# Shaping a minibinder against a Fretibacterium nucleotidyltransferase domain

The target is a nucleotidyltransferase domain-containing protein from Fretibacterium, possibly a single domain of it, and the binder is a 73-residue miniprotein. All structures and binding effects here are computed predictions, and none is a laboratory measurement.

Target sequence: MKAQVLEQDAEHTLQEAFKRLPFLEPVVKDTLEAFVRRLREVEGENLLRVVLFGSMARGDSDEESDTDVFVLLREGELSEKRELIVNLAYDASYGAERYVLLSPFVETESDLKRLVKGFPRWNLEPVFEEIREDGIPLFEQGIFIKERI

Starting design: NISFKELKGRIFYLKVIFIRQFLKIIKKLFKKAKKAPDKKEKKKIIKKIRQIYENNKEIQREFLKKLKKLLKQ

Predicted complex (target, then binder):
């Protein structure tokens, strides 16, 4: 029951997100949809959130703008996951008639729970601030840690 | 079975994305430092920028240019 409800919420979330983004080019929407689909296929239950943010989410993008996406995983070695997910973004954007520079910012829930002295990850506060202010969820199954993000 | 050319393309894309993400974060920190309410808070943010700069020497040249411009304002 909860897993089925969360899948229905995930489909609803993506559809609601695109209704809130009428200014997005169709090629950008197609790229985001393909990216989320691949993320779900590859990460399954490990994929917690995908959030569009930055100028694409605000509607003030230009031709030089990245398509900024926050990707939250439950666990995994962060450097390996970043490389994997950027490769999935490359795949999702490669076939576009107009090039879409999809830029995923990846984090894991397990790493967020730990204090890491000197690690620049905590210096990403401005990115999290922008996500909270402007972010538009494309996918969410936040069963485990909704209150922290 | 990916070709050498495709492997180079993926590696280049990865580097571009990481560099652009790094610059985006640093740009936001520069803006924060510019708007800091006092010199103590400004120095705290600049120290954080320098720590990130030390951890990523590939972008150090660009950071130094932007940091110098911020301090002159």
């Amino acid at each position: 029951m909860k897993a089925q409800v969360l899948e229905q919420d995930a489909e609803h979330t993506l559809q609601e997100a695109f209704k809130r983004l009428p200014f997005l080019e169709p090629v950008v929407k197609d790229t985001l949809e393909a990216f989320v689909r691949r993320l779900r296929e590859v990460e399954g239950e490990n994929l917690l959130r995908v959030v569009l943010f930055g100028s694409m989410a605000r509607g003030d993008s230009d031709e030089e703008s990245d398509t900024d996406v926050f990707v939250l995983l439950r666990e995994g070695e962060l450097s390996e996951k970043r490389e994997l997910i950027v490769n999935l973004a490359y795949d999702a954007s490669y076939g576009a008639e107009r090039y879409v520079l999809l830029s995923p910012f990846v984090e894991t829930e397990s790493d967020l729970k730990r204090l890491v002295k000197g690690f620049p990850r905590w210096n990403l506060e401005p990115v999290f601030e922008e996500i909270r202010e402007d972010g538009i969820p494309l996918f969410e199954q936040g069963i485990f840690i909704k209150e922290r993000i | 079975n990916i070709s050498f050319k495709e492997l180079k393309g993926r590696i280049f894309y990865l580097k571009v994305i990481f560099i652009r993400q790094f610059l985006k974060i640093i740009k936001k920190l520069f803006k924060k430092a510019k708007k800091a309410p006092d010199k103590k808070e400004k120095k705290k943010i600049i120290k954080k920028i320098r720590q990130i700069y030390e951890n990523n020497k590939e972008i150090q040249r660009e950071f130094l240019k932007k940091l110098k411009k911020l301090l002159k304002q």

The starting binder lies on the target mainly through its first helix. Binder R10, Y13, L14, I17 and F18 meet the target helix carrying V86 and Y90, or the nearby L101. Further along, binder Q21 hydrogen-bonds to the target strand at S103 and P104, while R20, K24 and K28 pair with target D66, D68 and E130. Binder I52, on the second helix, rests against target N123.

Each candidate is built from the working design, the best so far, and compared with it. Substituted residues always belong to the binder, and the partners they touch belong to the target.

## Beside target E83 and V86

Candidate 1 combines L14->A, Q51->D and N56->Y. L14 packs against E83 and V86, while the other two have no lasting partner. With these substitutions, predicted affinity rises, and this becomes the working design. A14 only grazes V86, D51 brushes W122, and Y56 has no steady contact. A smaller residue at 14 may let the helix settle more comfortably, though the contacts show no clear gain.

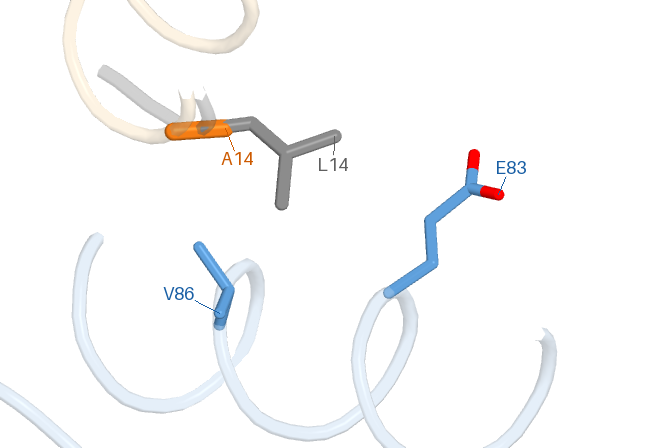
L14->A beside target E83 and V86, with the old side chain gray, the new one orange and target residues blue. Each close-up shows one of several predicted models, with close polar atoms joined by dashes; the text goes by what most predictions agree on, which may be fewer bonds.

## The acidic patches and the strand edge

Candidate 2 carries R20->N and K48->A. R20 forms a salt bridge with D66, hydrogen-bonds to the E64 backbone and leans on L101; K48 touches W122 and pairs with E125. The substitutions leave the predicted hold looser than the working design's. N20 hardly reaches D66 or L101, and A48 keeps only W122. Losing two charge pairs together may be the cost, despite a new one between binder K32 and target E129.

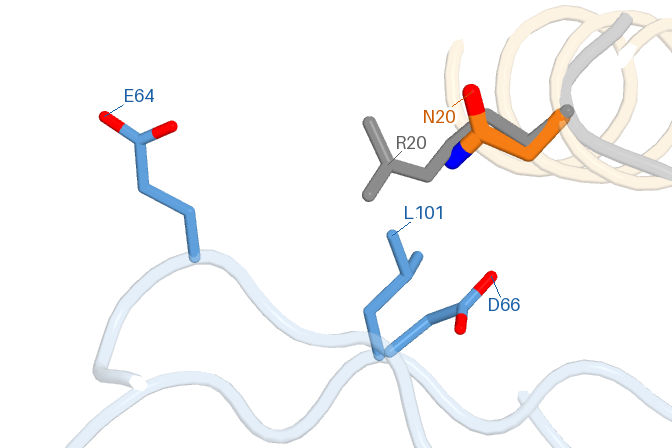
R20->N with target E64, D66 and L101.

Candidate 3 brings R20->M, Q21->E and K28->R. Besides R20's link to D66, this alters Q21, which hydrogen-bonds to S103 and the P104 backbone, and K28, which lies over P126 and V127 and pairs with E130. The variant is predicted to associate far less readily. No reliable bound arrangement emerges, so any reason is tentative: glutamate cannot donate glutamine's hydrogen bond to a backbone carbonyl, and it adds negative charge near an acidic surface.

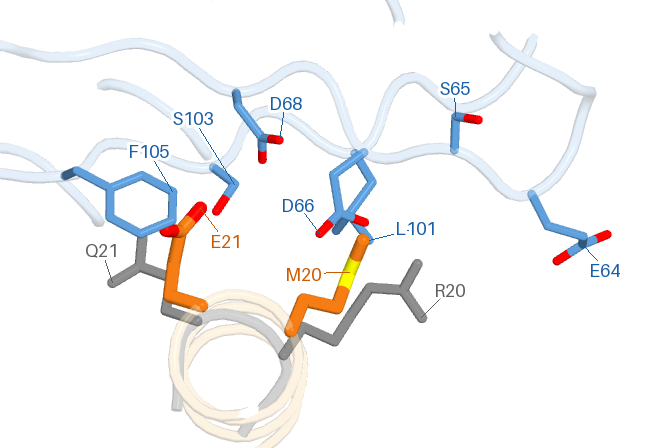
Q21->E and R20->M, laid onto the earlier design's pose, near target D66, D68, S103 and F105.

Candidate 4 has R20->E, I25->V and K28->N. R20 and K28 pair with D66 and E130, and I25 packs against N123 and P126. The prediction comes down to much poorer binding. Again the binder cannot be placed with confidence. Glutamate facing D66 could be repelled, but the lost lysine charge and shorter residue 25 may also contribute.

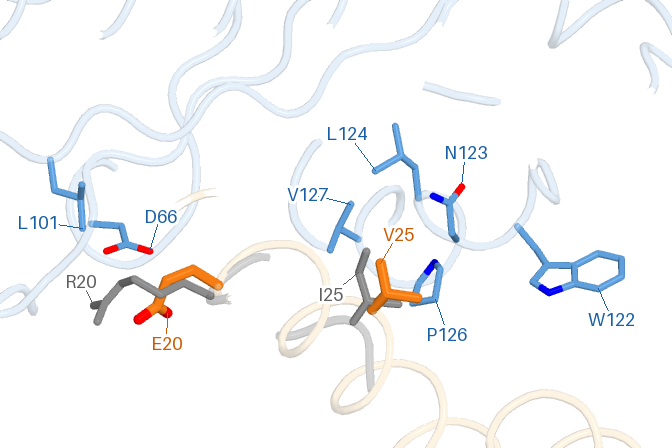
R20->E and I25->V, laid onto the earlier design's pose, near target D66, L101, N123 and P126.

Candidate 5 makes I17->V, Q21->N and K28->L. I17 sits against L101 and S103, Q21 bonds to the strand, and K28 reaches E130. With these in place, predicted binding is far weaker. V17 shifts to P104, N21 keeps the backbone bond but loses S103, and L28 covers P126 and V127 without a salt bridge. Shortening two neighbors that face the strand plausibly spoils the fit there.

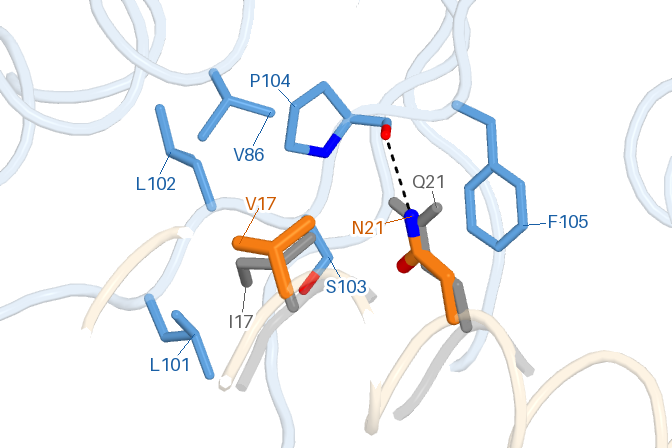
I17->V and Q21->N among target L101, S103, P104 and F105.

Candidate 6 contains R10->H, K32->L and K48->P. R10 hydrogen-bonds to N87, lies against Y90 and pairs with D91; K32 skims E125 and P126; K48 meets W122 and E125. In this variant, the modelled interaction is greatly weakened, and no dependable placement is found. Histidine lacks arginine's reach and steady charge, and proline may disrupt the second helix.

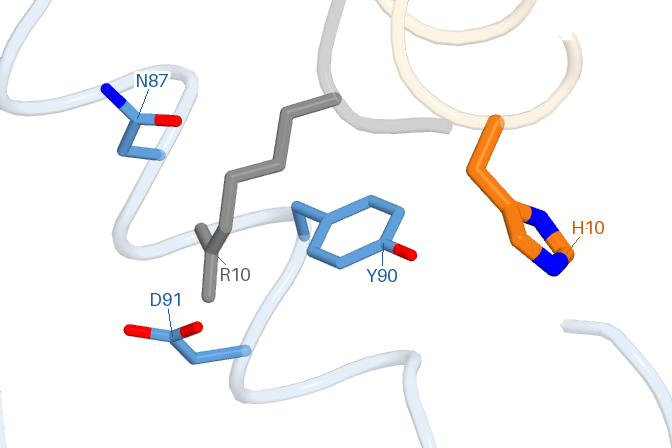
R10->H, laid onto the earlier design's pose, beside target N87, Y90 and D91.

Candidate 7 introduces R20->G, K24->M and L29->F. R20 pairs with D66, K24 bridges D68 and E130 while touching F105 and V127, and L29 rests on P126. Predicted affinity falls sharply. G20 has no lasting partner, M24 retains only F105, and F29 touches N123 and P126. Stripping positive charge from this acidic area is a likely cause, and glycine may also loosen the helix.

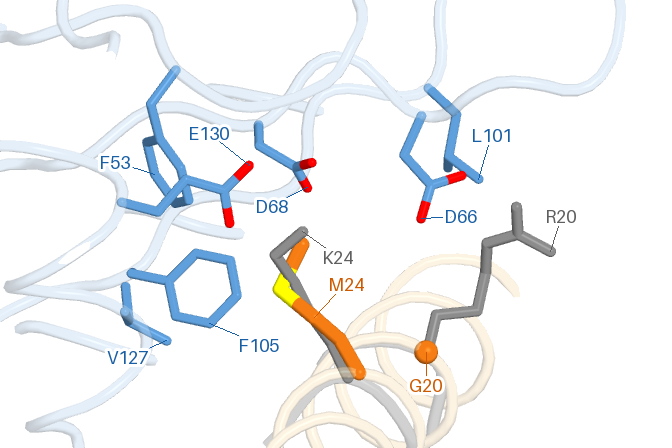
K24->M and R20->G near target D66, D68, F105 and E130.

## The Y90 surface and the P126 helix

Candidate 8 pairs Y13->F with K32->R. Y13 packs against V86, A89, Y90 and L101 and hydrogen-bonds to S93 and the L102 backbone; K32 only skims E125 and P126. The pair leaves the predicted hold tighter, and both substitutions are carried forward. F13 gives up the hydrogen bonds but keeps the packing and adds Y94, while R32 forms a salt bridge with E125. A plain aromatic ring may suit this largely nonpolar surface, and arginine may reach the acid more easily; either could account for the gain.

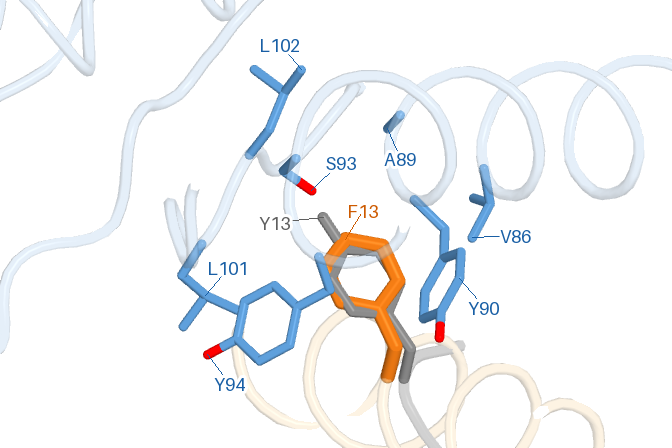
Y13->F among target V86, A89, Y90, S93, Y94 and L101.

Candidate 9 joins K28->L, I52->T and K66->R. K28 covers P126 and V127 and pairs with E130, I52 touches W122, and K66 pairs with E83. The variant is predicted to associate more readily and becomes the working design. L28 keeps the nonpolar contacts, T52 stays on W122, and R66 pairs with E77 while lying along S79, E80 and E83. Binder Q21 also picks up target W122. The broader contact of R66 may help. Since K28->L also appears in candidate 5, its own contribution is unclear.

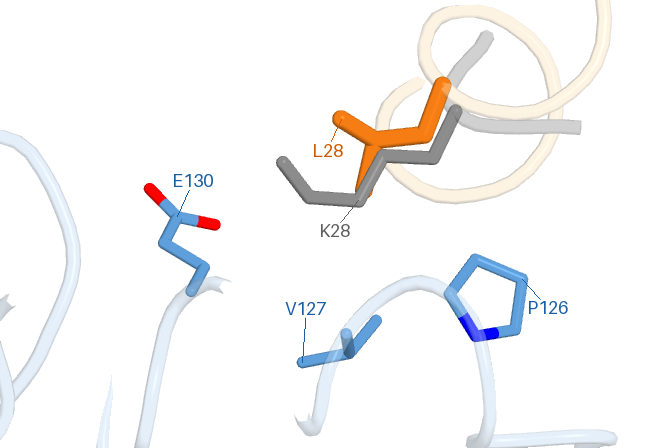
K28->L with target P126, V127 and E130.

Candidate 10 tests F13->V, L29->N and R32->E. F13 spans V86, A89, Y90 and Y94, L29 rests on P126, and R32 now pairs with both E125 and E129. The net prediction is much poorer binding. V13 touches only Y90 and Y99, and E32 puts a negative charge close to E129. Lost ring packing and charge repulsion probably outweigh the new hydrogen bonds from N29 to N123.

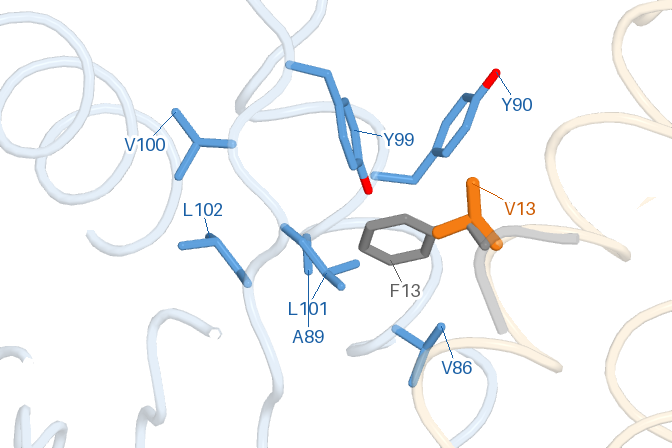
F13->V near target V86, A89, Y90 and Y99.

## Around target V86 and L101

Candidate 11 uses I17->V and F18->D. I17 packs against L101 and S103, and F18 against R82 and V86. With these in place, predicted binding is weaker. V17 only brushes its surroundings, and D18 forms a salt bridge with R82. That charge pair apparently cannot make up for the nonpolar packing lost at the two positions.

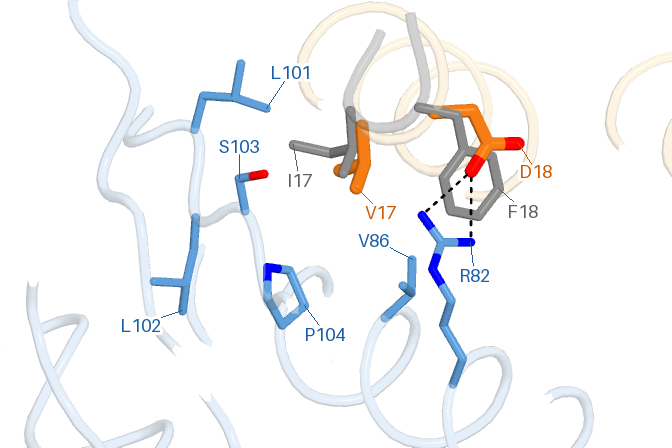
I17->V and F18->D near target R82, V86, L101 and S103.

Candidate 12 carries V16->A and R50->E. V16 just grazes L101, and R50 has no regular partner. The modelled interaction is weakened. Neither new residue makes steady contact, so the direct contacts explain little. Elsewhere, binder F18 leaves target R82 and V86, hinting at a shifted helix, and the added negative charge may be unwelcome near an acidic target.

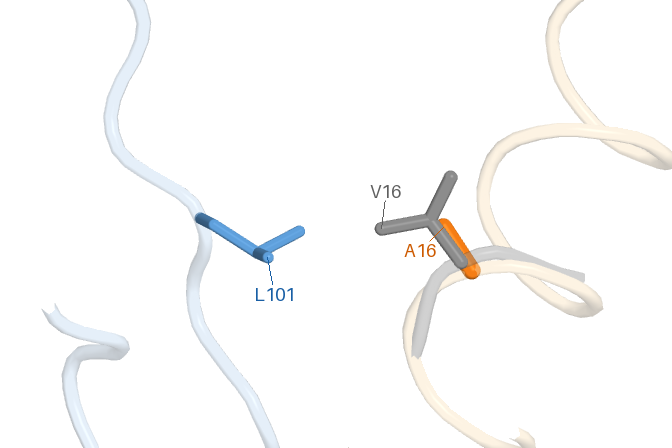
V16->A beside target L101.

Candidate 13 combines A14->L with E62->A. A14 lightly touches V86, and E62 skims S79 and P120. Predicted affinity falls steeply. L14 again packs against E83 and V86, and A62 only brushes S79 and E83. However, binder F13 loses target Y94, and binder Q21 loses its hydrogen bond to target W122. Together with candidate 1, this suggests that leucine at 14 nudges the helix out of position, although neither candidate changes it alone.

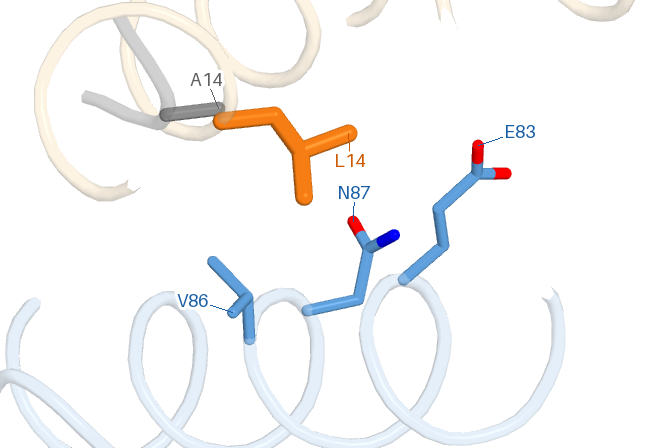
A14->L beside target E83, V86 and N87.

## The D66 and W122 loops

Candidate 14 makes R20->A, I26->V and K48->E. R20 meets E64, D66 and L101, I26 has no steady partner, and K48 by now only skims N123 and E125. The substitutions leave the predicted hold about as it was, and the working design stays. A20 barely reaches D66, V26 remains out of contact, and E48 brushes N123. The D66 salt bridge thus appears dispensable here, so earlier losses cannot simply be blamed on its removal. Alanine's preference for helices may help.

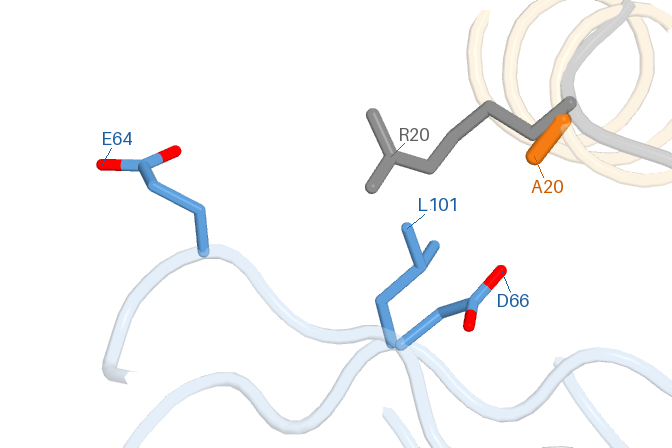
R20->A with target E64, D66 and L101.

Candidate 15 brings R20->Q, I25->V and F63->V. R20 pairs with D66, I25 now packs against W122, and F63 lies on E83 and V86. This variant is predicted to associate far less readily. Q20 and V25 make only glancing contacts, and V63 touches R82 and E83 but not V86. Binder F18 also loses its packing. Given candidate 14, the two smaller hydrophobic residues are likelier causes than the missing arginine.

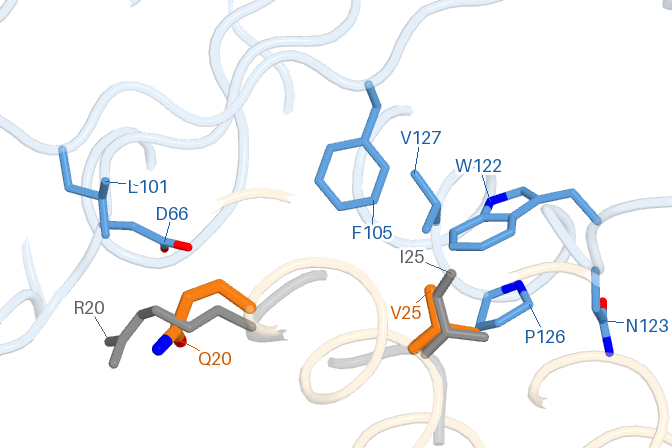
I25->V and R20->Q near target D66, L101, F105 and W122.

Candidate 16 has Q21->M and E58->Q. Q21 hydrogen-bonds to S103, W122 and the P104 backbone and packs against F105, while E58 rests on P120. On balance, predicted binding is essentially unaffected, and neither substitution is kept. M21 packs against S103, F105 and W122, and Q58 stays on P120. Methionine's similar length and nonpolar contact may compensate for the hydrogen bonds.

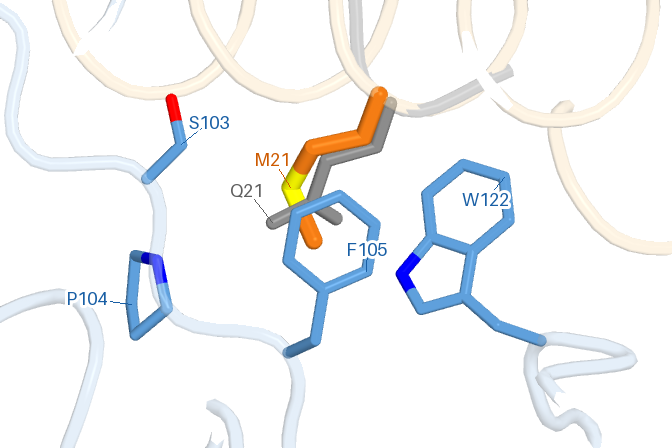
Q21->M among target S103, P104, F105 and W122.

## What the target favors

The best design is candidate 9, which carries L14->A, Q51->D, N56->Y, Y13->F, K32->R, K28->L, I52->T and K66->R. It is predicted to bind far better than the starting design, with a confidently modelled interface.

Final design: NISFKELKGRIFFAKVIFIRQFLKIIKLLFKRAKKAPDKKEKKKIIKKIRDTYENYKEIQREFLKRLKKLLKQ

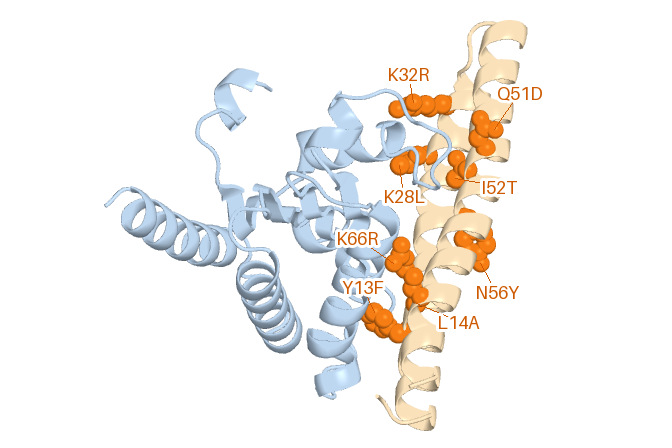
The whole final complex, with the target pale blue, the binder pale orange and side chains that differ from the start as orange spheres.

Because substitutions come in groups, the preference at each position is an inference. The predictions favor a substantial hydrophobic core: binder F13 against target Y90 and Y94, I17 against L101, F18 and F63 against V86, and I25 against W122, with a small residue at binder position 14. Binder position 21 suits a long, uncharged side chain, glutamine or methionine. Binder L28 and L29 cover target P126, while F22, Y56 and I59 gather around target W122.

Around this core, the predictions favor positive residues facing target acids: binder R10 at D91, K24 at D68 and E130, R32 at E125 and E129, and R66 at E77. The charges at binder positions 20 and 28 appear negotiable. They disfavor shrinking the core residues, restoring leucine at 14, putting glycine or proline within the helices, and placing acidic side chains at 18, 20, 21 or 32.